# Fitting a nanobody to arsenate reductase

An aspartate sits on a helix of arsenate reductase, right beside a cysteine, an acidic spot in a surface rich in arginine and lysine. Here a nanobody is redesigned against that surface of the enzyme, which comes from Gammaproteobacteria.

The target: MITLYGIPNCDTVKRARQRLDAGNIQYRFHDFRRDGLEPALAQHWLQQLGADTVLNRRGTSWRALPDADKTDLDTARASALIVAHPSIVKRPVFDRDGALRVGFAKGEEDAVLAWLKG

The starting nanobody: QVQLVESGGGLVQAGDSLRLSCAASGRTDNTDLMAWFRQAPGKEREFVAAITLFGGTTYYADSVRGRFTISKDNAKNTVNLRMNSLKSEDTAIYYCAAVDQYDEDLIAIPRLYAYWGQGTQVTVSS

A model of the two together, with the target as the first chain:
């Protein structure tokens, strides 16, 4: 089972879905702006991937947060921040049977697709 | 790091056209949105236009809608602003900006953009 987490109108997410559909890769889409992210899932992503991989510090949503909310983050505080503001997570996140991969950068598209096919 | 370099500014007469270009280099693979902002003397930096780099969706400030056109050239990794029917109030330093991922309701806020060019001067004399 492949789950693609993201936001439907995000440019990178649109590009990823177009490529997965064209490659006939079956997946479930989780819209985390509409439906949020469960606290346990956010904590799991932070533990497995690290905050630098999970948090999109170069995105508008992160940059819109007050500075006080962004300092001295540990896993618990970062998880709470993600639950409150899911749009600060880099997107897409791919979950392939528990294995995680983040992003769909233009230079990495073929590698991500190969990874998804297993 | 993303580096942005603007070009194409200059001195023109009211009613003229200009074309600005912004060349992006560095680690651009994750950049979804590029935008133009401008700053007139004594004023705050204001949004002009933006374009998404895959989908090509465009956004415009009301003050330039119908006169300015933003476009992209993916082969050259550039974003262009064609400015028609220029007015004296268009006089400003024009800045190129970029951000990795964006929310549509936040695209007009300069402080939320991660990368900035040095700017190019456009002067429109009446």
């Amino acid at each position: 089972m492949i789950t693609l987490y993201g936001i439907p109108n995000c440019d990178t997410v649109k590009r990823a879905r177009q490529r997965l559909d064209a490659g006939n890769i079956q997946y479930r889409f989780h819209d985390f702006r509409r439906d949020g992210l469960e606290p346990a899932l956010a904590q799991h992503w932070l533990q497995q991937l690290g905050a630098d991989t999970v948090l999109n510090r170069r995105g508008t949503s992160w940059r819109a947060l007050p500075d006080a909310d962004k300092t001295d983050l540990d896993t618990a505080r970062a998880s709470a921040l993600i639950v409150a503001h899911p749009s600060i997570v880099k997107r897409p996140v791919f979950d392939r049977d528990g294995a995680l991969r983040v992003g769909f950068a233009k230079g990495e598209e073929d590698a991500v697709l190969a990874w998804l096919k297993g | 790091q993303v580096q942005l370099v603007e070009s194409g500014g200059g001195l023109v007469q009211a009613g003229d056209s200009l074309r600005l270009s912004c060349a992006a280099s560095g680690r651009t693979d994750n950049t979804d949105l590029m935008a133009w902002f401008r700053q007139a003397p004594g004023k705050e930096r204001e949004f002009v236009a933006a374009i998404t780099l895959f989908g090509g969706t465009t956004y415009y400030a009301d003050s330039v809608r119908g006169r300015f056109t933003i476009s992209k050239d993916n082969a050259k990794n550039t974003v262009n602003l064609r400015m028609n029917s220029l007015k004296s109030e268009d006089t400003a330093i024009y800045y190129c900006a970029a951000v990795d991922q964006y929310d549509e309701d936040l695209i007009a806020i300069p402080r939320l953009y991660a990368y900035w060019g040095q700017g190019t001067q456009v002067t429109v004399s009446s």

Numbering runs sequentially along each chain, with no antibody scheme. All structures and outcomes here are computed, and no experiment stands behind them.

That aspartate is the target's Asp11, and the binder's CDR1 and CDR2 loops gather around it. CDR3 lies along the target's stretch from Asn56 to Ala64 and reaches its Arg91. At each step a script makes substitutions in the parent, the best design so far, and the result is compared with that parent.

## Step 1: Positions 54, 100, 103 and 112

The binder takes Phe54 to Ile, Asp100 to Glu, Asp103 to Leu and Leu112 to Ile. Phe54 rests on the target's Asp11, Lys14 and Arg15, and Asp100 on its Arg58. Asp103 forms a salt bridge with the target's Arg91, while Leu112 lies against its Thr60, Arg63 and Ala64.

With these engineered in, the target is predicted to find the binder a far looser partner. The complex cannot be modelled reliably, so there are no new contacts to read. Losing an aromatic ring and a salt bridge together could be costly, but no single substitution can be blamed. The parent stays.

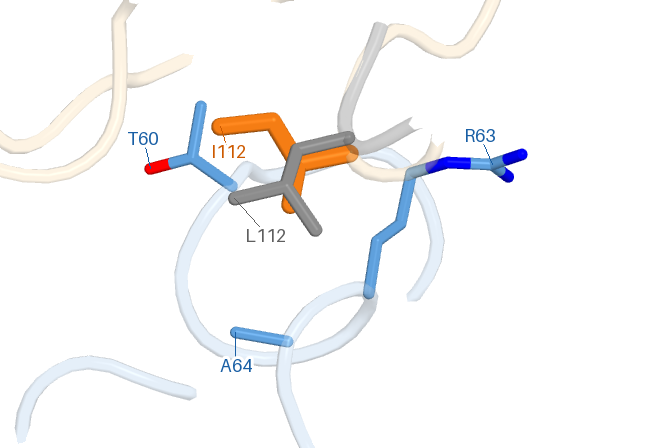
Leu112 to Ile beside the target's Thr60, Arg63 and Ala64, with the old side chain gray, the new one orange and target residues blue. Only one of the repeated predictions is pictured each time, with dashes for its possible hydrogen bonds; the discussion ignores those that don't recur across predictions.

## Step 2: Position 53

In CDR2, Leu53 goes to Phe. The leucine hydrogen-bonds through its backbone to the target's Asp11.

The prediction: a worse binder. The phenylalanine only grazes the target's Asp11 and Lys106, and the hydrogen bond is gone. The ring probably nudges the loop out of register, so leucine remains.

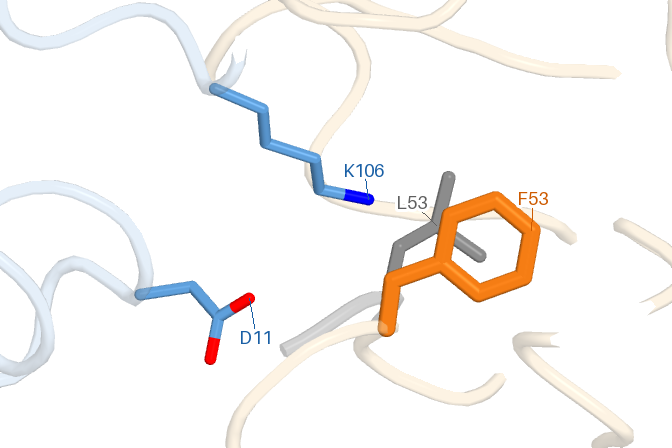
Leu53 to Phe, with the target's Asp11 and Lys106.

## Step 3: Positions 99, 100, 102 and 111

CDR3 receives Val99 to Gln, Asp100 to Glu, Tyr102 to Asp and Arg111 to Lys. Val99 sits on the target's Gly59 and Thr60. The backbones of Asp100 and Tyr102 bond to its Arg58 and Arg91 respectively, and Arg111 brushes its Arg63 and Ala64.

On this prediction, the set would make binding weaker. Glu100 gains a salt bridge with the target's Arg58, but both backbone bonds disappear, as does one between the binder's Gln101 and the target's Thr60. Gln99 keeps only Thr60, and Asp102 and Lys111 hardly engage. A new charge pair apparently cannot make up for a poorly seated loop, and the set is dropped.

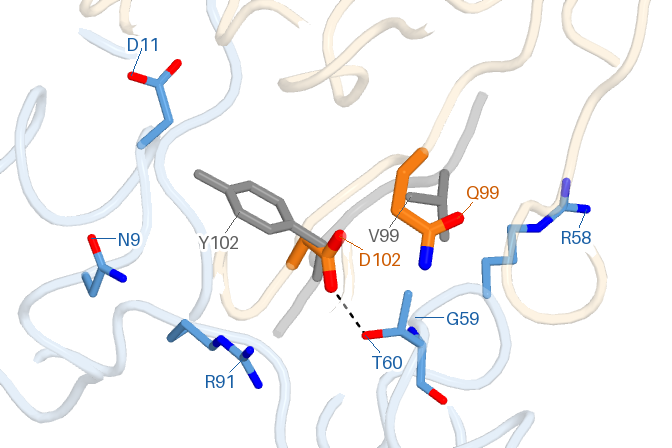
Tyr102 to Asp and Val99 to Gln, with the target's Asn9, Asp11, Arg58, Gly59, Thr60 and Arg91.

## Step 4: Position 54

The substitution is Phe54 to Tyr. The binder's phenylalanine lies over the target's Asp11, Lys14 and Arg15, with a backbone bond to Asp11.

Computed affinity turns out essentially unchanged. Tyrosine makes the same contacts, which suggests that the ring does the work and the hydroxyl adds little. The parent keeps Phe54.

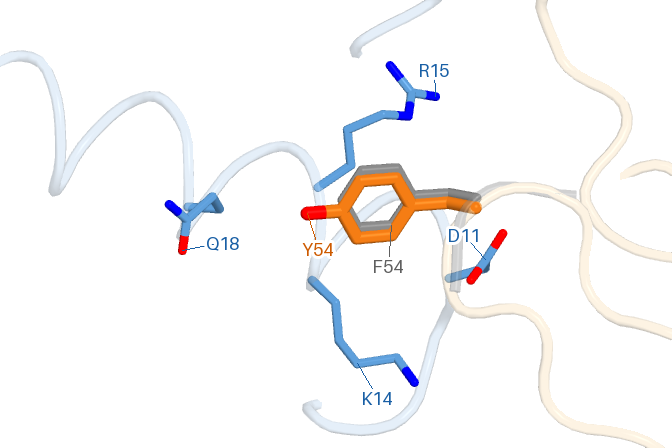
Phe54 to Tyr, with the target's Asp11, Lys14, Arg15 and Gln18.

## Step 5: Position 114

Late in CDR3, Ala114 goes to Pro. The alanine just reaches the target's Arg58 and Arg63.

With this modification, the binder's predicted affinity rises. Proline settles against the target's Arg63, and the binder's Phe54 picks up the target's Gln18, although Tyr113 gives up its backbone bond to Arg63. The proline ring likely offers the long arginine side chain more surface while stiffening the loop. This design becomes the parent.

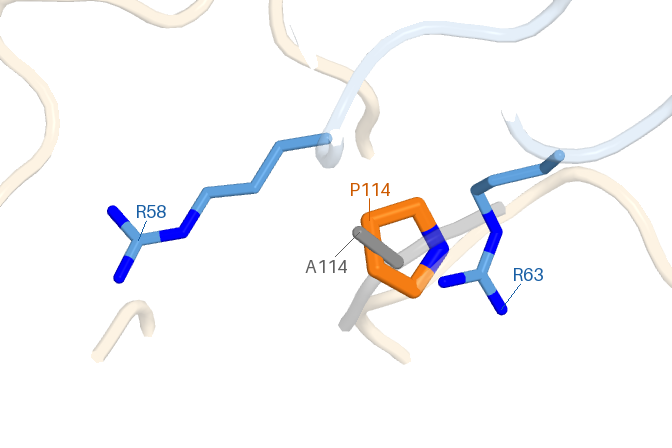
Ala114 to Pro, with the target's Arg58 and Arg63.

## Step 6: Position 100

Next comes Asp100 to Val. The binder's aspartate lies against the target's Arg58.

The target is expected to find this version a looser partner. Valine still touches Arg58, but farther off the binder's Asp32 loses contacts with the target's Thr12, and Phe54 leaves Gln18. A short, polar residue may suit this position better than a branched, oily one, though the local contacts do not explain the result. Asp100 stays.

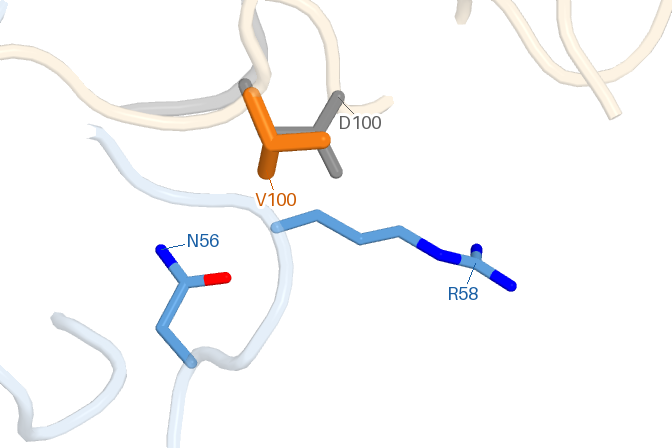
Asp100 to Val, with the target's Asn56 and Arg58.

## Step 7: Position 104

Glu104 to Arg reverses a charge in CDR3. The glutamate hydrogen-bonds to the target's Asn9.

The computed verdict: no real change in binding. Arginine finds no lasting partner on the target, so the bond to Asn9 seems to be worth little. The parent is retained.

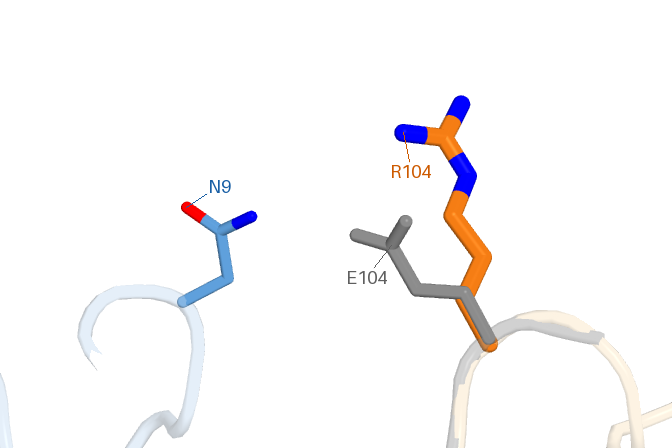
Glu104 to Arg, with the target's Asn9.

## Step 8: Positions 30, 31, 55 and 113

This step combines Asn30 to Trp, Thr31 to Ile, Gly55 to Glu and Tyr113 to Trp. Asn30, Thr31 and Tyr113 only skim the target's Ala105, Lys106 and Arg63 respectively. Gly55 makes a backbone bond to its Asp11.

On this prediction, the combination would make binding stronger. Glu55 keeps the backbone bond and forms a salt bridge with the target's Lys14, despite sitting near the like charge of Asp11. Trp30 leans on the target's Arg58, while Ile31 and Trp113 make little or no contact. The salt bridge and added aromatic surface are plausible causes, but their shares cannot be separated. All four are carried forward.

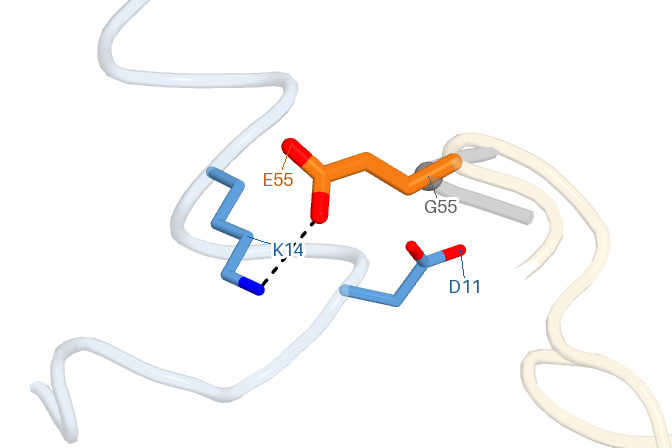
Gly55 to Glu, with the target's Asp11 and Lys14.

## Step 9: Position 102

Now Tyr102 goes to Asn. In this parent the tyrosine rests on the target's Thr60 and bonds through its backbone to Arg91.

Predicted affinity comes out higher. Asparagine hydrogen-bonds to Thr60, and the binder's Trp30 moves from the target's Arg58 onto its Lys90, Gly103 and Ala105. A compact amide may suit the threonine better than a bulky ring, and the reseated tryptophan may help too. Small size alone is probably not enough, since the aspartate of step 3 hardly engaged, albeit among other substitutions. Asn102 joins the parent.

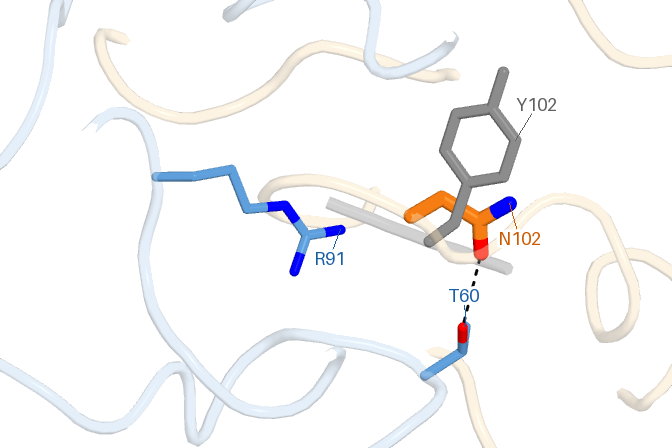
Tyr102 to Asn, with the target's Thr60 and Arg91.

## Step 10: Position 106

In the middle of CDR3, Leu106 goes to Pro. The leucine sits against the target's Thr60.

So modified, the binder sees its modelled affinity fall. Proline has no stable contact with the target, and packing gained elsewhere does not compensate. Leucine's reach probably matters here, and proline may also distort the loop. Leu106 is kept.

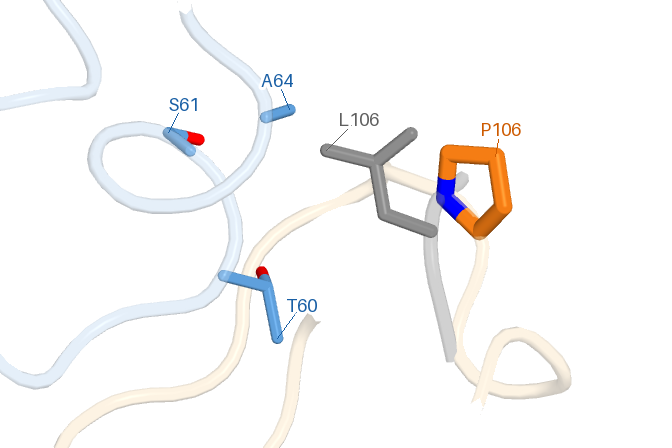
Leu106 to Pro, with the target's Thr60, Ser61 and Ala64.

## Step 11: Positions 29, 99, 106 and 114

The substitutions are Asp29 to Gln, Val99 to Trp, Leu106 to Ser and Pro114 to Asp. Asp29 touches the target's Ala105 and pairs backbones with its Lys106. Val99 covers the target's Gly59, Leu106 its Thr60, and Pro114 its Arg58 and Arg63.

The target is predicted to find this binder a much looser partner, and no trustworthy arrangement of the complex emerges. Tryptophan may be too large for valine's place, while serine and aspartate remove nonpolar surface, but these remain guesses. None is adopted.

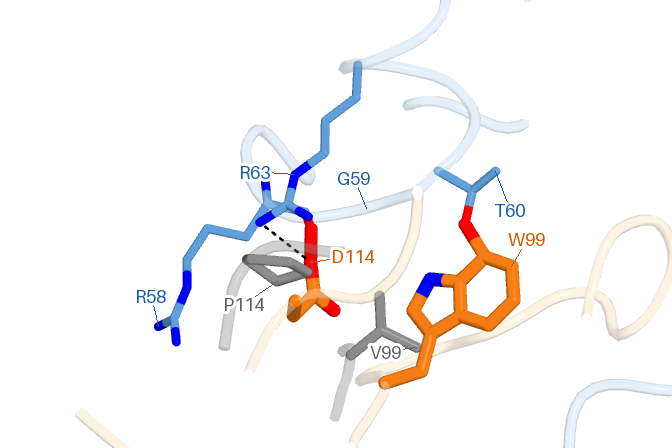
Pro114 to Asp and Val99 to Trp, with the target's Arg58, Gly59, Thr60 and Arg63.

## Step 12: Position 54

Here Phe54 goes to Trp. The phenylalanine now spans the target's Lys14, Arg15 and Gln18, with its backbone still bonded to Asp11.

The expected result: about the same binding. Tryptophan reproduces those contacts. As with tyrosine, this face of the helix seems to accept a broad ring without rewarding extra size. Phe54 remains.

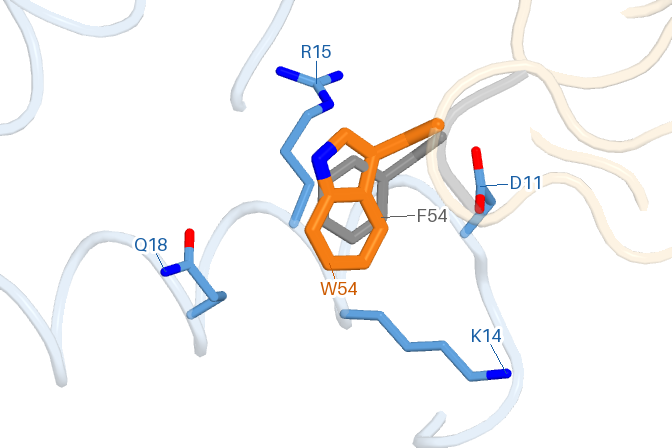
Phe54 to Trp, with the target's Asp11, Lys14, Arg15 and Gln18.

## Step 13: Positions 29 and 104

Asp29 to Gly comes with Glu104 to Gly. Asp29 has its contact with the target's Ala105 and its backbone bond to Lys106, while Glu104 scarcely reaches the target's Asn9.

By this prediction, the pair would strengthen binding. Gly29 preserves the backbone bond, and Gly104 makes no persistent contact. Nearby, the binder's Asp103 gains packing against the target's Arg33, and Asp105 forms a salt bridge with it. Added flexibility may let CDR3 turn its acids toward that arginine, though neither glycine is tested alone. Both enter the parent.

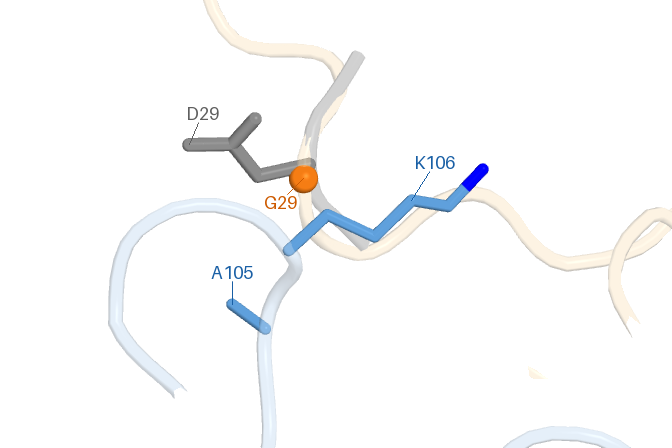
Asp29 to Gly, with the target's Ala105 and Lys106.

## Step 14: Positions 103, 112, 113 and 115

CDR3 takes Asp103 to Tyr, Leu112 to Tyr, Trp113 to Glu and Tyr115 to Lys. Asp103 forms salt bridges with the target's Arg33 and Arg91. Leu112 lies on its Thr60, Arg63 and Ala64, Trp113 grazes Arg63, and Tyr115 rests on Arg58.

Computed affinity turns out far lower, and the binder's placement is too uncertain to read. Removing an acid from between arginines and putting lysine near another both look unfavorable, but the cause is unresolved. The parent stands.

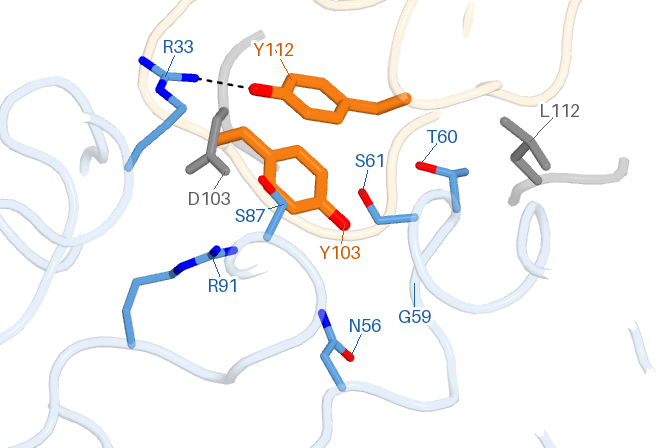
Asp103 to Tyr and Leu112 to Tyr, with the target's Arg33, Asn56, Gly59, Thr60, Ser61, Ser87 and Arg91.

## Step 15: Positions 30, 32, 54 and 103

The binder receives Trp30 to Phe, Asp32 to Asn, Phe54 to His and Asp103 to Ser. Trp30 covers the target's Lys90, Val102, Gly103 and Ala105, and Asp32 bonds to its Thr12. Phe54 lies along the target's Lys14, Arg15 and Gln18, and Asp103 bridges its Arg33 and Arg91.

Through these substitutions, predicted affinity falls sharply. Phe30 has no steady hold, and Ser103 trades the salt bridges for a hydrogen bond to the target's Ser61. Asn32 keeps a bond to Thr12, and His54 bonds to Gln18 but leaves Lys14. The lost tryptophan packing and salt bridges are the likeliest causes, though neither is isolated. The set is discarded.

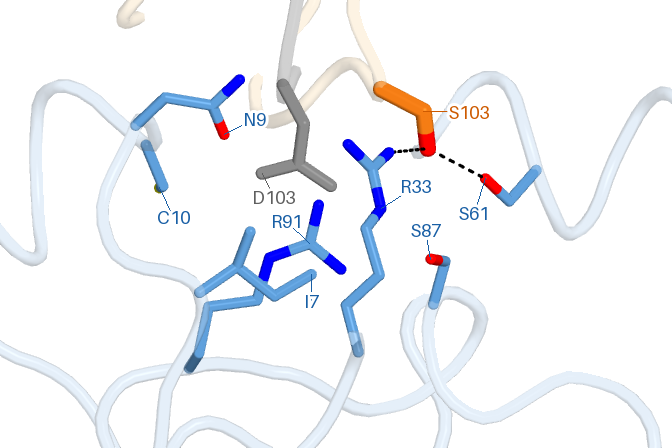
Asp103 to Ser, with the target's Ile7, Asn9, Cys10, Arg33, Ser61, Ser87 and Arg91.

## What the target wants

The best design comes from step 13. It has a confidently modelled interface and is predicted to bind far better than the start. It carries Gly29, Trp30, Ile31, Glu55, Asn102, Gly104, Trp113 and Pro114.

Its sequence: QVQLVESGGGLVQAGDSLRLSCAASGRTGWIDLMAWFRQAPGKEREFVAAITLFEGTTYYADSVRGRFTISKDNAKNTVNLRMNSLKSEDTAIYYCAAVDQNDGDLIAIPRLWPYWGQGTQVTVSS

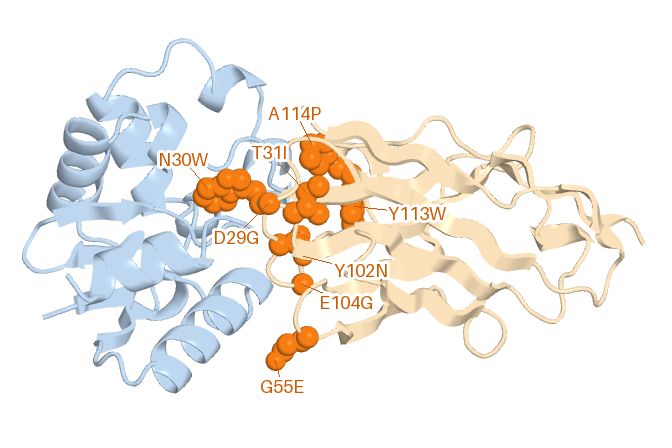
The whole final complex, with the target pale blue, the binder pale orange and side chains that differ from the start as orange spheres.

Around the target's Asp11, the predictions favor backbone hydrogen bonds from CDR2, with leucine at binder position 53 and Phe, Tyr or Trp at 54. They also favor glutamate at 55, facing the target's Lys14, and tryptophan at 30, over its Lys90 and Ala105, although those two arrive together.

In CDR3 they favor Asp100 against the target's Arg58, Asn102 and Leu106 at its Thr60, and Leu112 and Pro114 at its Arg63. The binder's Asp103 and Asp105 supply the negative charge for the target's Arg33, with Asp103 also serving Arg91. Positions 29 and 104 can do without side chains.

The predictions disfavor phenylalanine at binder position 53, valine at 100 and proline at 106. Above all, they caution against losing Asp103: every design without it fares far worse, though always with other substitutions alongside.